User: An asparagine, with an amide that can both donate and accept hydrogen bonds, sits in a helix at this site on a Streptomyces nuclease. How do edits to a 74-residue minibinder fare there?

Target: MHVDSTLLQSSLNYHQISTGLAYPMYYQTLFHELRDELTVAVQQAKRASAKGVWAVDQSMTGVTVTGLDSIAETGPVAGGAVIHPKLFRRLVEYLNLGGTDLSGFPAFLAQKADEFLVLSTGQFTTGLDAVVEVSGTTVKMTRPPEDPVFQEA

Starting binder: RVEEDENGVFLELDDGREHYVLKFAVEVELFPGVRVFFESDRWAVLADGRIYYAKTAEELLRIVEEAIERLRRR

Folding the sequences together gives this model.
Amino acid sequence: MHVDSTLLQSSLNYHQISTGLAYPMYYQTLFHELRDELTVAVQQAKRASAKGVWAVDQSMTGVTVTGLDSIAETGPVAGGAVIHPKLFRRLVEYLNLGGTDLSGFPAFLAQKADEFLVLSTGQFTTGLDAVVEVSGTTVKMTRPPEDPVFQEA
Amino acid sequence: RVEEDENGVFLELDDGREHYVLKFAVEVELFPGVRVFFESDRWAVLADGRIYYAKTAEELLRIVEEAIERLRRR
């Protein structure tokens, strides 16, 4: 992919990040200068947004999961689970397999073997379980949404 | 109307809005309750508490428009 700053800034993706309507979900194909630009926009949106995902973000504070309806009912803006999109999608997949006991969720994440770099530590990691904690019915990330950079696009 | 290139998809929705959505970086919300992203060589649409997959831009547009129509009926 050959995305530059001009193409990025013309996209709906950038617009929604800069206005606090979407989470960053970085992939390794995004050059670090462009990722840095998006991260600046994320920090600005976090400070400026009275609404949007950062006002109600549950990624690091934790989300209670009792079934698919508890996370998918209304979407991020409308009061459903407001969490990182990769975490959200893995939860949906796990729950669709009939899982209501989250004690199996870390093993499920390890089996998916998502590969990513944690920017703050420089660690290359396999398995989203490395940055996810499960306690009873509560699931949370141990790193903020802009910290992981995923290998798959 | 829809056009896809190596970096993303251009979408013209029924209300005349035009959006360019990159194949990576960020999922986007095209309509309240309808979100789209690209992963593993396919598009995904999150709507109605479900994930719908599309391998072509035409299929993506169809799924998105059907989801918007369902939400407008509520």

Reply: Every structure and binding outcome here is computed rather than measured. The starting binder has no reliably predicted position on the target.

User: In the first trial, does p.Phe24Ser + p.Glu29Tyr tighten or loosen binding?

Reply: Neither; it is predicted to bind about as well. These loop and strand edits leave the binder unplaced, with no contacts to interpret. The start remains the running best.

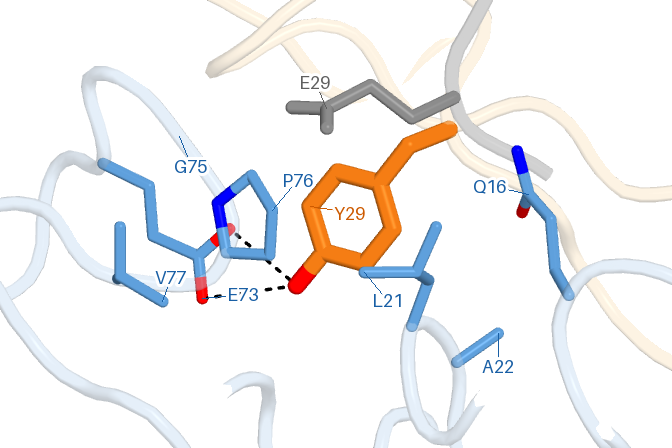
The p.Glu29Tyr edit near target Gln16 and Glu73, with the old side chain gray, the new one orange and target residues blue. These views use one predicted model apiece and draw its polar contacts as dashes; the text follows the consensus of the predictions, so the two can differ.

User: What happens with p.Phe24Tyr + p.Val26Ser?

Reply: Predicted binding improves greatly, and this becomes the running best. The binder now docks. Its loop residue Tyr24 lies against target Tyr27, Thr29 and Leu30, with a backbone hydrogen bond to Tyr27. Binder Ser26 hydrogen-bonds to that asparagine, target Asn13, and touches Ile17. Both edits add a hydroxyl, and neither can be credited alone.

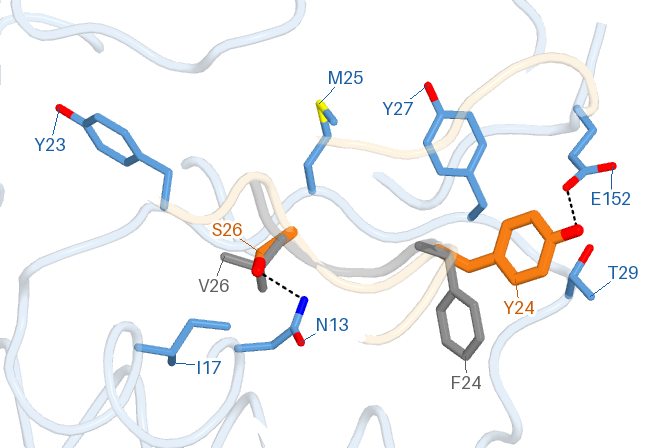
The p.Phe24Tyr + p.Val26Ser edits with target Asn13, Ile17, Tyr27 and Thr29.

User: Does p.Leu22Tyr + p.Tyr24Met + p.Glu27Trp improve binding?

Reply: No, modelled binding worsens. Binder Tyr22 trades target Val3 for Leu7 and Leu34, Met24 loses target Thr29, and Trp27 gives up glutamate's salt bridge to target Arg89. Any of these could contribute.

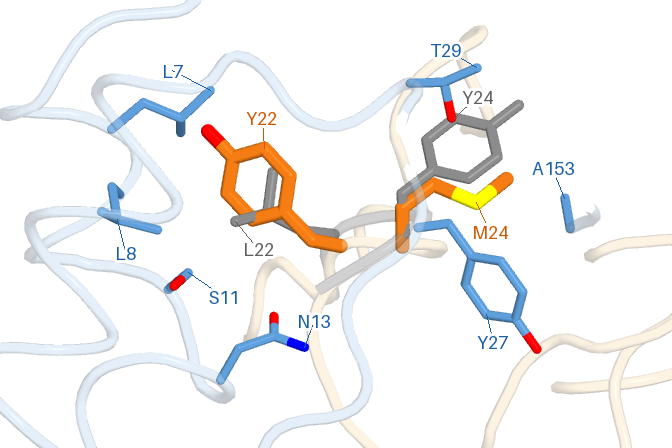
The p.Leu22Tyr + p.Tyr24Met edits with target Leu8, Asn13 and Tyr27.

User: Would you keep p.Ser26Val + p.Ile51Val?

Reply: Drop it; predicted binding suffers badly, and the docking becomes uncertain. Valine lacks the hydroxyl that binder Ser26 offers target Asn13, while the other edit shortens a strand residue resting on target Arg89.

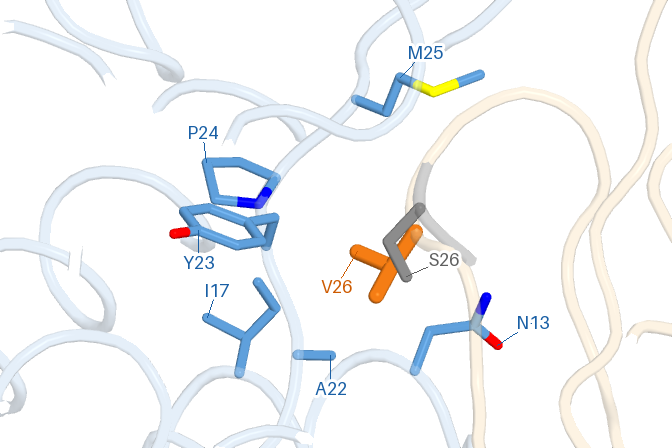
The p.Ser26Val edit with target Asn13 and Ile17.

User: Is binding worse or better with p.Val21Ile + p.Gly49Leu?

Reply: Better, by prediction, so both edits carry forward. Binder Gly49 has no lasting contact, whereas leucine reaches from that loop to target Leu68 and Ala72, plausibly burying hydrophobic surface, and its backbone bonds to Asn96. Binder Ile21 loses valine's contact with target Leu12 and only grazes Asn13. Elsewhere, binder Arg35 gains a salt bridge to target Glu73.

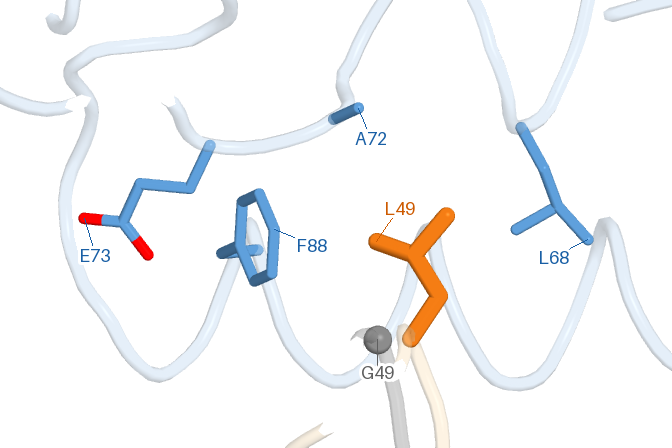
The p.Gly49Leu edit with target Leu68, Ala72 and Phe88.

User: Is p.Ser26Val + p.Arg35Lys likely to strengthen binding?

Reply: No, it is expected to weaken it sharply. Binder Val26 keeps the backbone bond to target Asn13 but loses the side-chain one. Binder Lys35, still positive but shorter than arginine, fails to hold target Glu73.

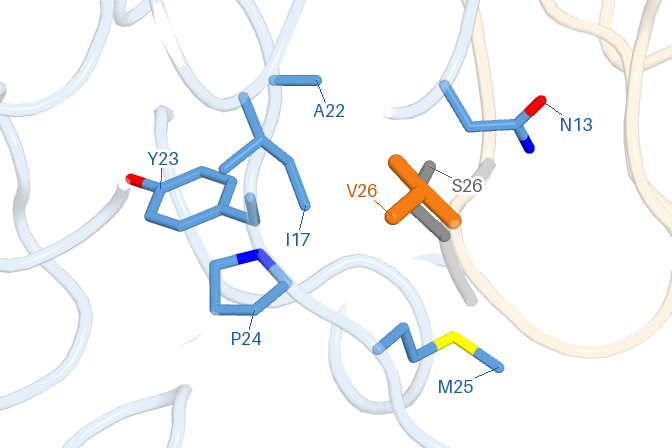
The p.Ser26Val edit with target Asn13, Ile17 and Met25.

User: Does p.Ile21Pro + p.Glu27Phe bind more tightly or more loosely?

Reply: Far more loosely in the prediction, with no dependable docking. Proline lacks a backbone NH and may distort the binder's strand, while phenylalanine cannot form a salt bridge with target Arg89.

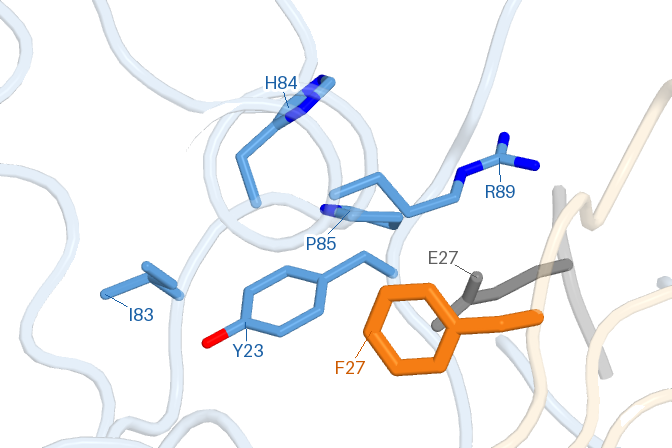
The p.Glu27Phe edit with target Pro85 and Arg89.

User: What happens with p.Glu27His + p.Ile51Trp?

Reply: Binding probably stays level in the model, so the running best stands. Binder His27 loses the bridge to target Arg89 but adds Ala22 and Tyr23 to its Pro85 contact. Binder Trp51 keeps target Arg89 and loses Glu93. That bridge appears dispensable, at least in this pairing.

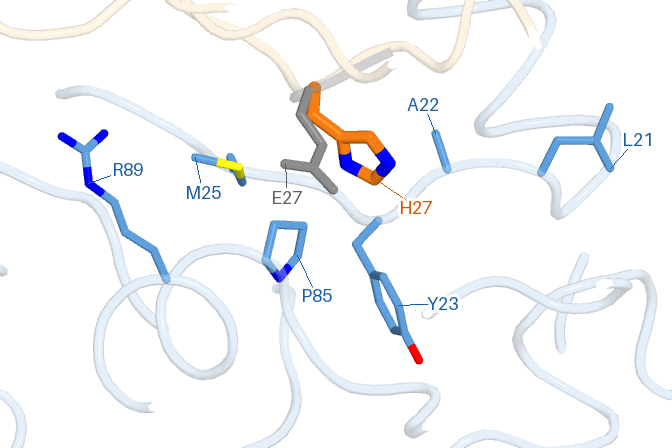
The p.Glu27His edit with target Ala22, Tyr23, Pro85 and Arg89.

User: Does p.Ser26Leu + p.Glu29Thr improve binding?

Reply: No, predicted binding is much worse. Binder Leu26 reaches target Met25 but has no hydroxyl for Asn13, and binder residues 24 and 25 lose their backbone bonds to the target. Binder Thr29 keeps its backbone bond to target Gln16, which points suspicion toward the leucine.

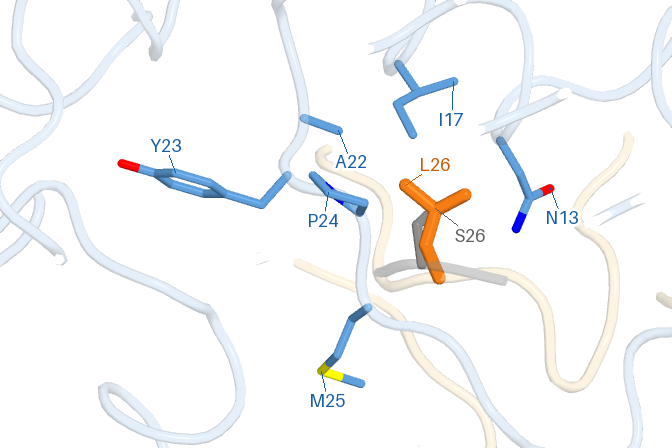
The p.Ser26Leu edit with target Asn13, Ile17 and Met25.

User: Would you keep p.Ala25Ile + p.Leu46Phe?

Reply: Drop it; computed binding suffers. Binder Ile25 adds contacts with target Asn13, Leu30 and Leu38, and Phe46 extends from target Phe88 to Arg89 and Val92. Yet binder Tyr24 loses target Leu30, and binder Glu39 its bridge to target Arg90. The extra bulk may displace existing contacts.

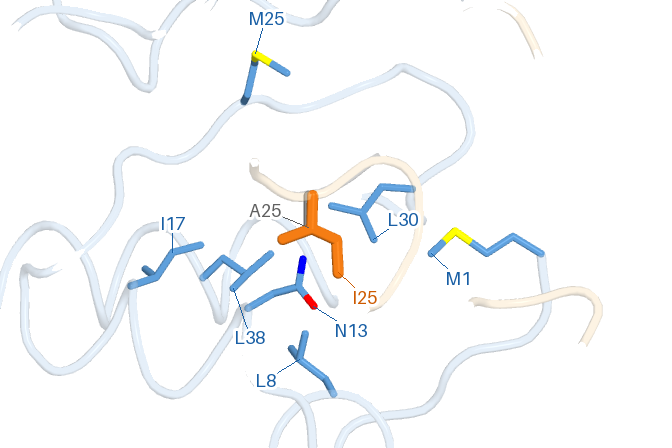
The p.Ala25Ile edit with target Asn13, Leu30 and Leu38.

User: Is binding worse or better with p.Tyr24Lys + p.Ala25Trp + p.Arg35Tyr?

Reply: Much worse, by prediction, and the binder has no settled position. The edits remove an aromatic ring, may crowd the loop, and take away the positive partner of target Glu73. Their effects cannot be separated.

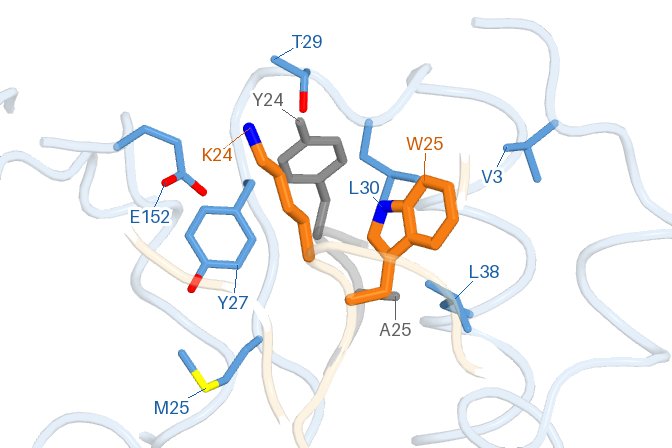
The p.Tyr24Lys + p.Ala25Trp edits with target Met25, Tyr27 and Leu30.

User: Is p.Tyr20Ile + p.Glu27Gln + p.Ser40Asp likely to strengthen binding?

Reply: Yes, that is the prediction, and all three join the running best. Binder Ile20 keeps its contact with target Leu7 and backbone bond to Leu12, and adds Ser11. Binder Gln27 replaces the salt bridge to target Arg89 with a hydrogen bond. Where binder Ser40 only brushes target Ala153, Asp40 bonds to it backbone to backbone, so its charge need not be the reason.

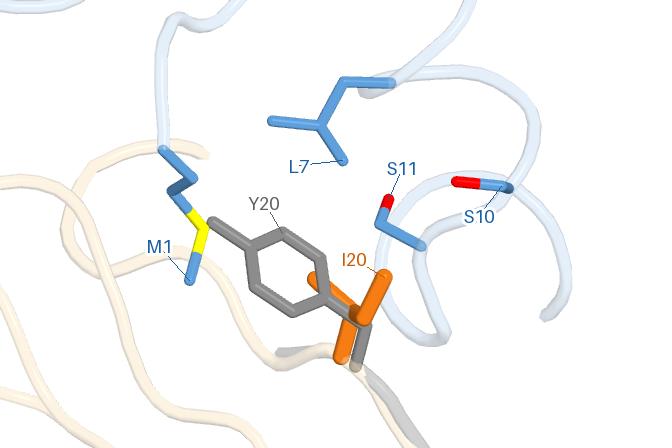
The p.Tyr20Ile edit with target Leu7, Ser10 and Ser11.

User: Does p.Glu29Val + p.Arg35Ser bind more tightly or more loosely?

Reply: More loosely, in the model. Binder Val29 keeps the backbone bond to target Gln16 and adds Ala78, but short, neutral Ser35 loses the bridge to target Glu73. Binder contacts with target Ala153 also fall away.

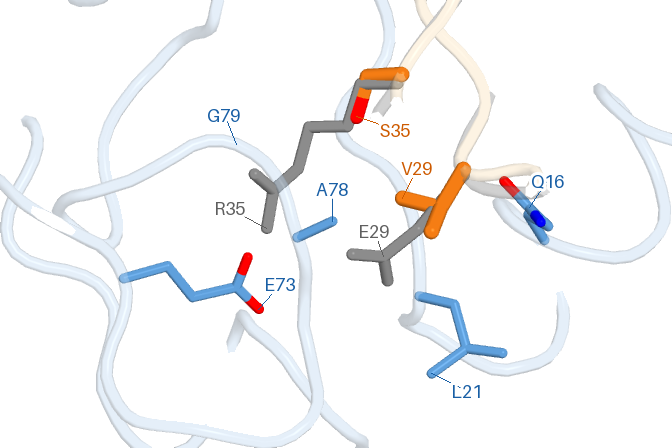
The p.Glu29Val + p.Arg35Ser edits with target Gln16, Glu73 and Ala78.

User: What happens with p.Leu46Phe + p.Lys55Arg + p.Leu71Ala?

Reply: Predicted binding stays about level, and nothing carries forward. Binder Phe46 keeps target Phe88 and adds Arg89, while binder Glu39 loses its bridge to target Arg90. Binder positions 55 and 71 stay clear of the target. Phenylalanine seems tolerable here, hinting that Ile25 accounts for the earlier decline.

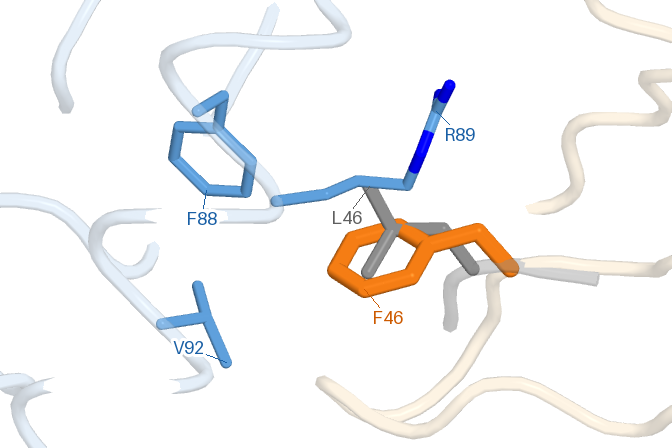
The p.Leu46Phe edit with target Phe88, Arg89 and Val92.

User: Does p.Ala25Leu + p.Arg35Ser improve binding?

Reply: No, it is predicted to be far worse. Binder Leu25 reaches target Leu30 and Leu38, but Ser35 abandons target Glu73, and binder contacts with target Met1, Val3 and Leu7 shift or vanish. Again, enlarging alanine adds contacts without evident benefit.

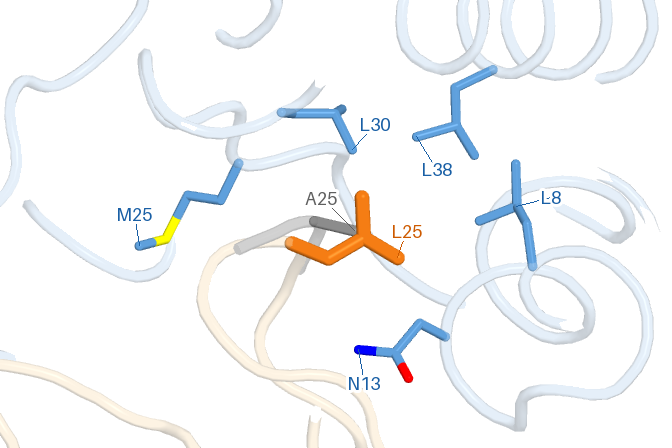
The p.Ala25Leu edit with target Asn13, Leu30 and Leu38.

User: Would you keep p.Leu22Met + p.Ala25Asp + p.Arg35Ala?

Reply: Drop it; modelled binding suffers heavily. Binder Met22 loses target Val3, Asp25 loses the backbone bond to target Met25, and Ala35 loses target Glu73. Binder Tyr24 and Ser26 each lose a hydrogen bond too, perhaps because a charge beside hydrophobic target residues unsettles the loop.

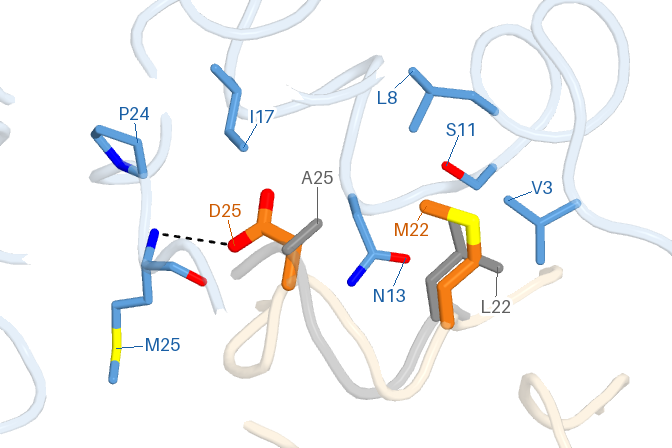
The p.Leu22Met + p.Ala25Asp edits with target Val3, Asn13 and Met25.

User: Is binding worse or better with p.Glu29Val + p.Leu46Phe?

Reply: Much worse, by prediction. Binder Val29 now loses the backbone bond to target Gln16. Binder Phe46 adds target Ala72 and Val92, while binder Glu39 loses target Arg90 and Ala153. Both edits appear in milder outcomes, and the contacts do not fully explain this drop.

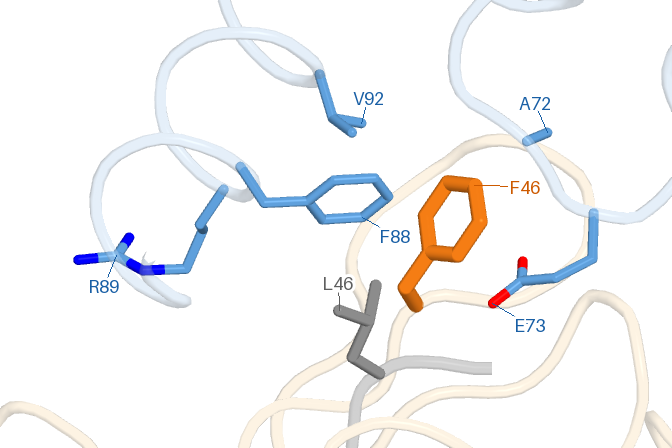
The p.Leu46Phe edit with target Ala72, Phe88 and Val92.

User: Which design is best overall?

Reply: The one from trial 12, predicted to dock confidently and bind far better than the start. It carries p.Tyr20Ile + p.Val21Ile + p.Phe24Tyr + p.Val26Ser + p.Glu27Gln + p.Ser40Asp + p.Gly49Leu.

Final binder: RVEEDENGVFLELDDGREHIILKYASQVELFPGVRVFFEDDRWAVLADLRIYYAKTAEELLRIVEEAIERLRRR

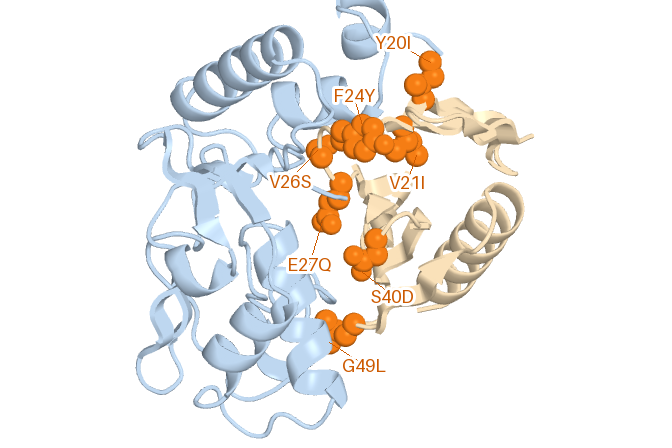
The whole final complex, with the target pale blue, the binder pale orange and side chains that differ from the start as orange spheres.

User: What does this target want from a binder?

Reply: Because the edits come in groups, each preference is an inference. The predictions favor a binder loop with tyrosine at 24 against target Tyr27, small alanine at 25, serine at 26 bonding to target Asn13, and a polar residue such as glutamine at 27 near target Arg89. They favor aliphatic side chains at binder 20 and 22 along the target's first helix, and leucine at 49 against target Leu68, Ala72 and Phe88. Binder Arg35 pairs with target Glu73, and binder Glu39, never edited, with target Lys86, Arg89 and Arg90.

They disfavor bulk or charge at binder 25, hydrophobic residues at 26, proline at 21, large hydrophobic rings at 27 and replacing Arg35, even with lysine. Extra packing tends not to pay when existing hydrogen bonds and salt bridges are lost.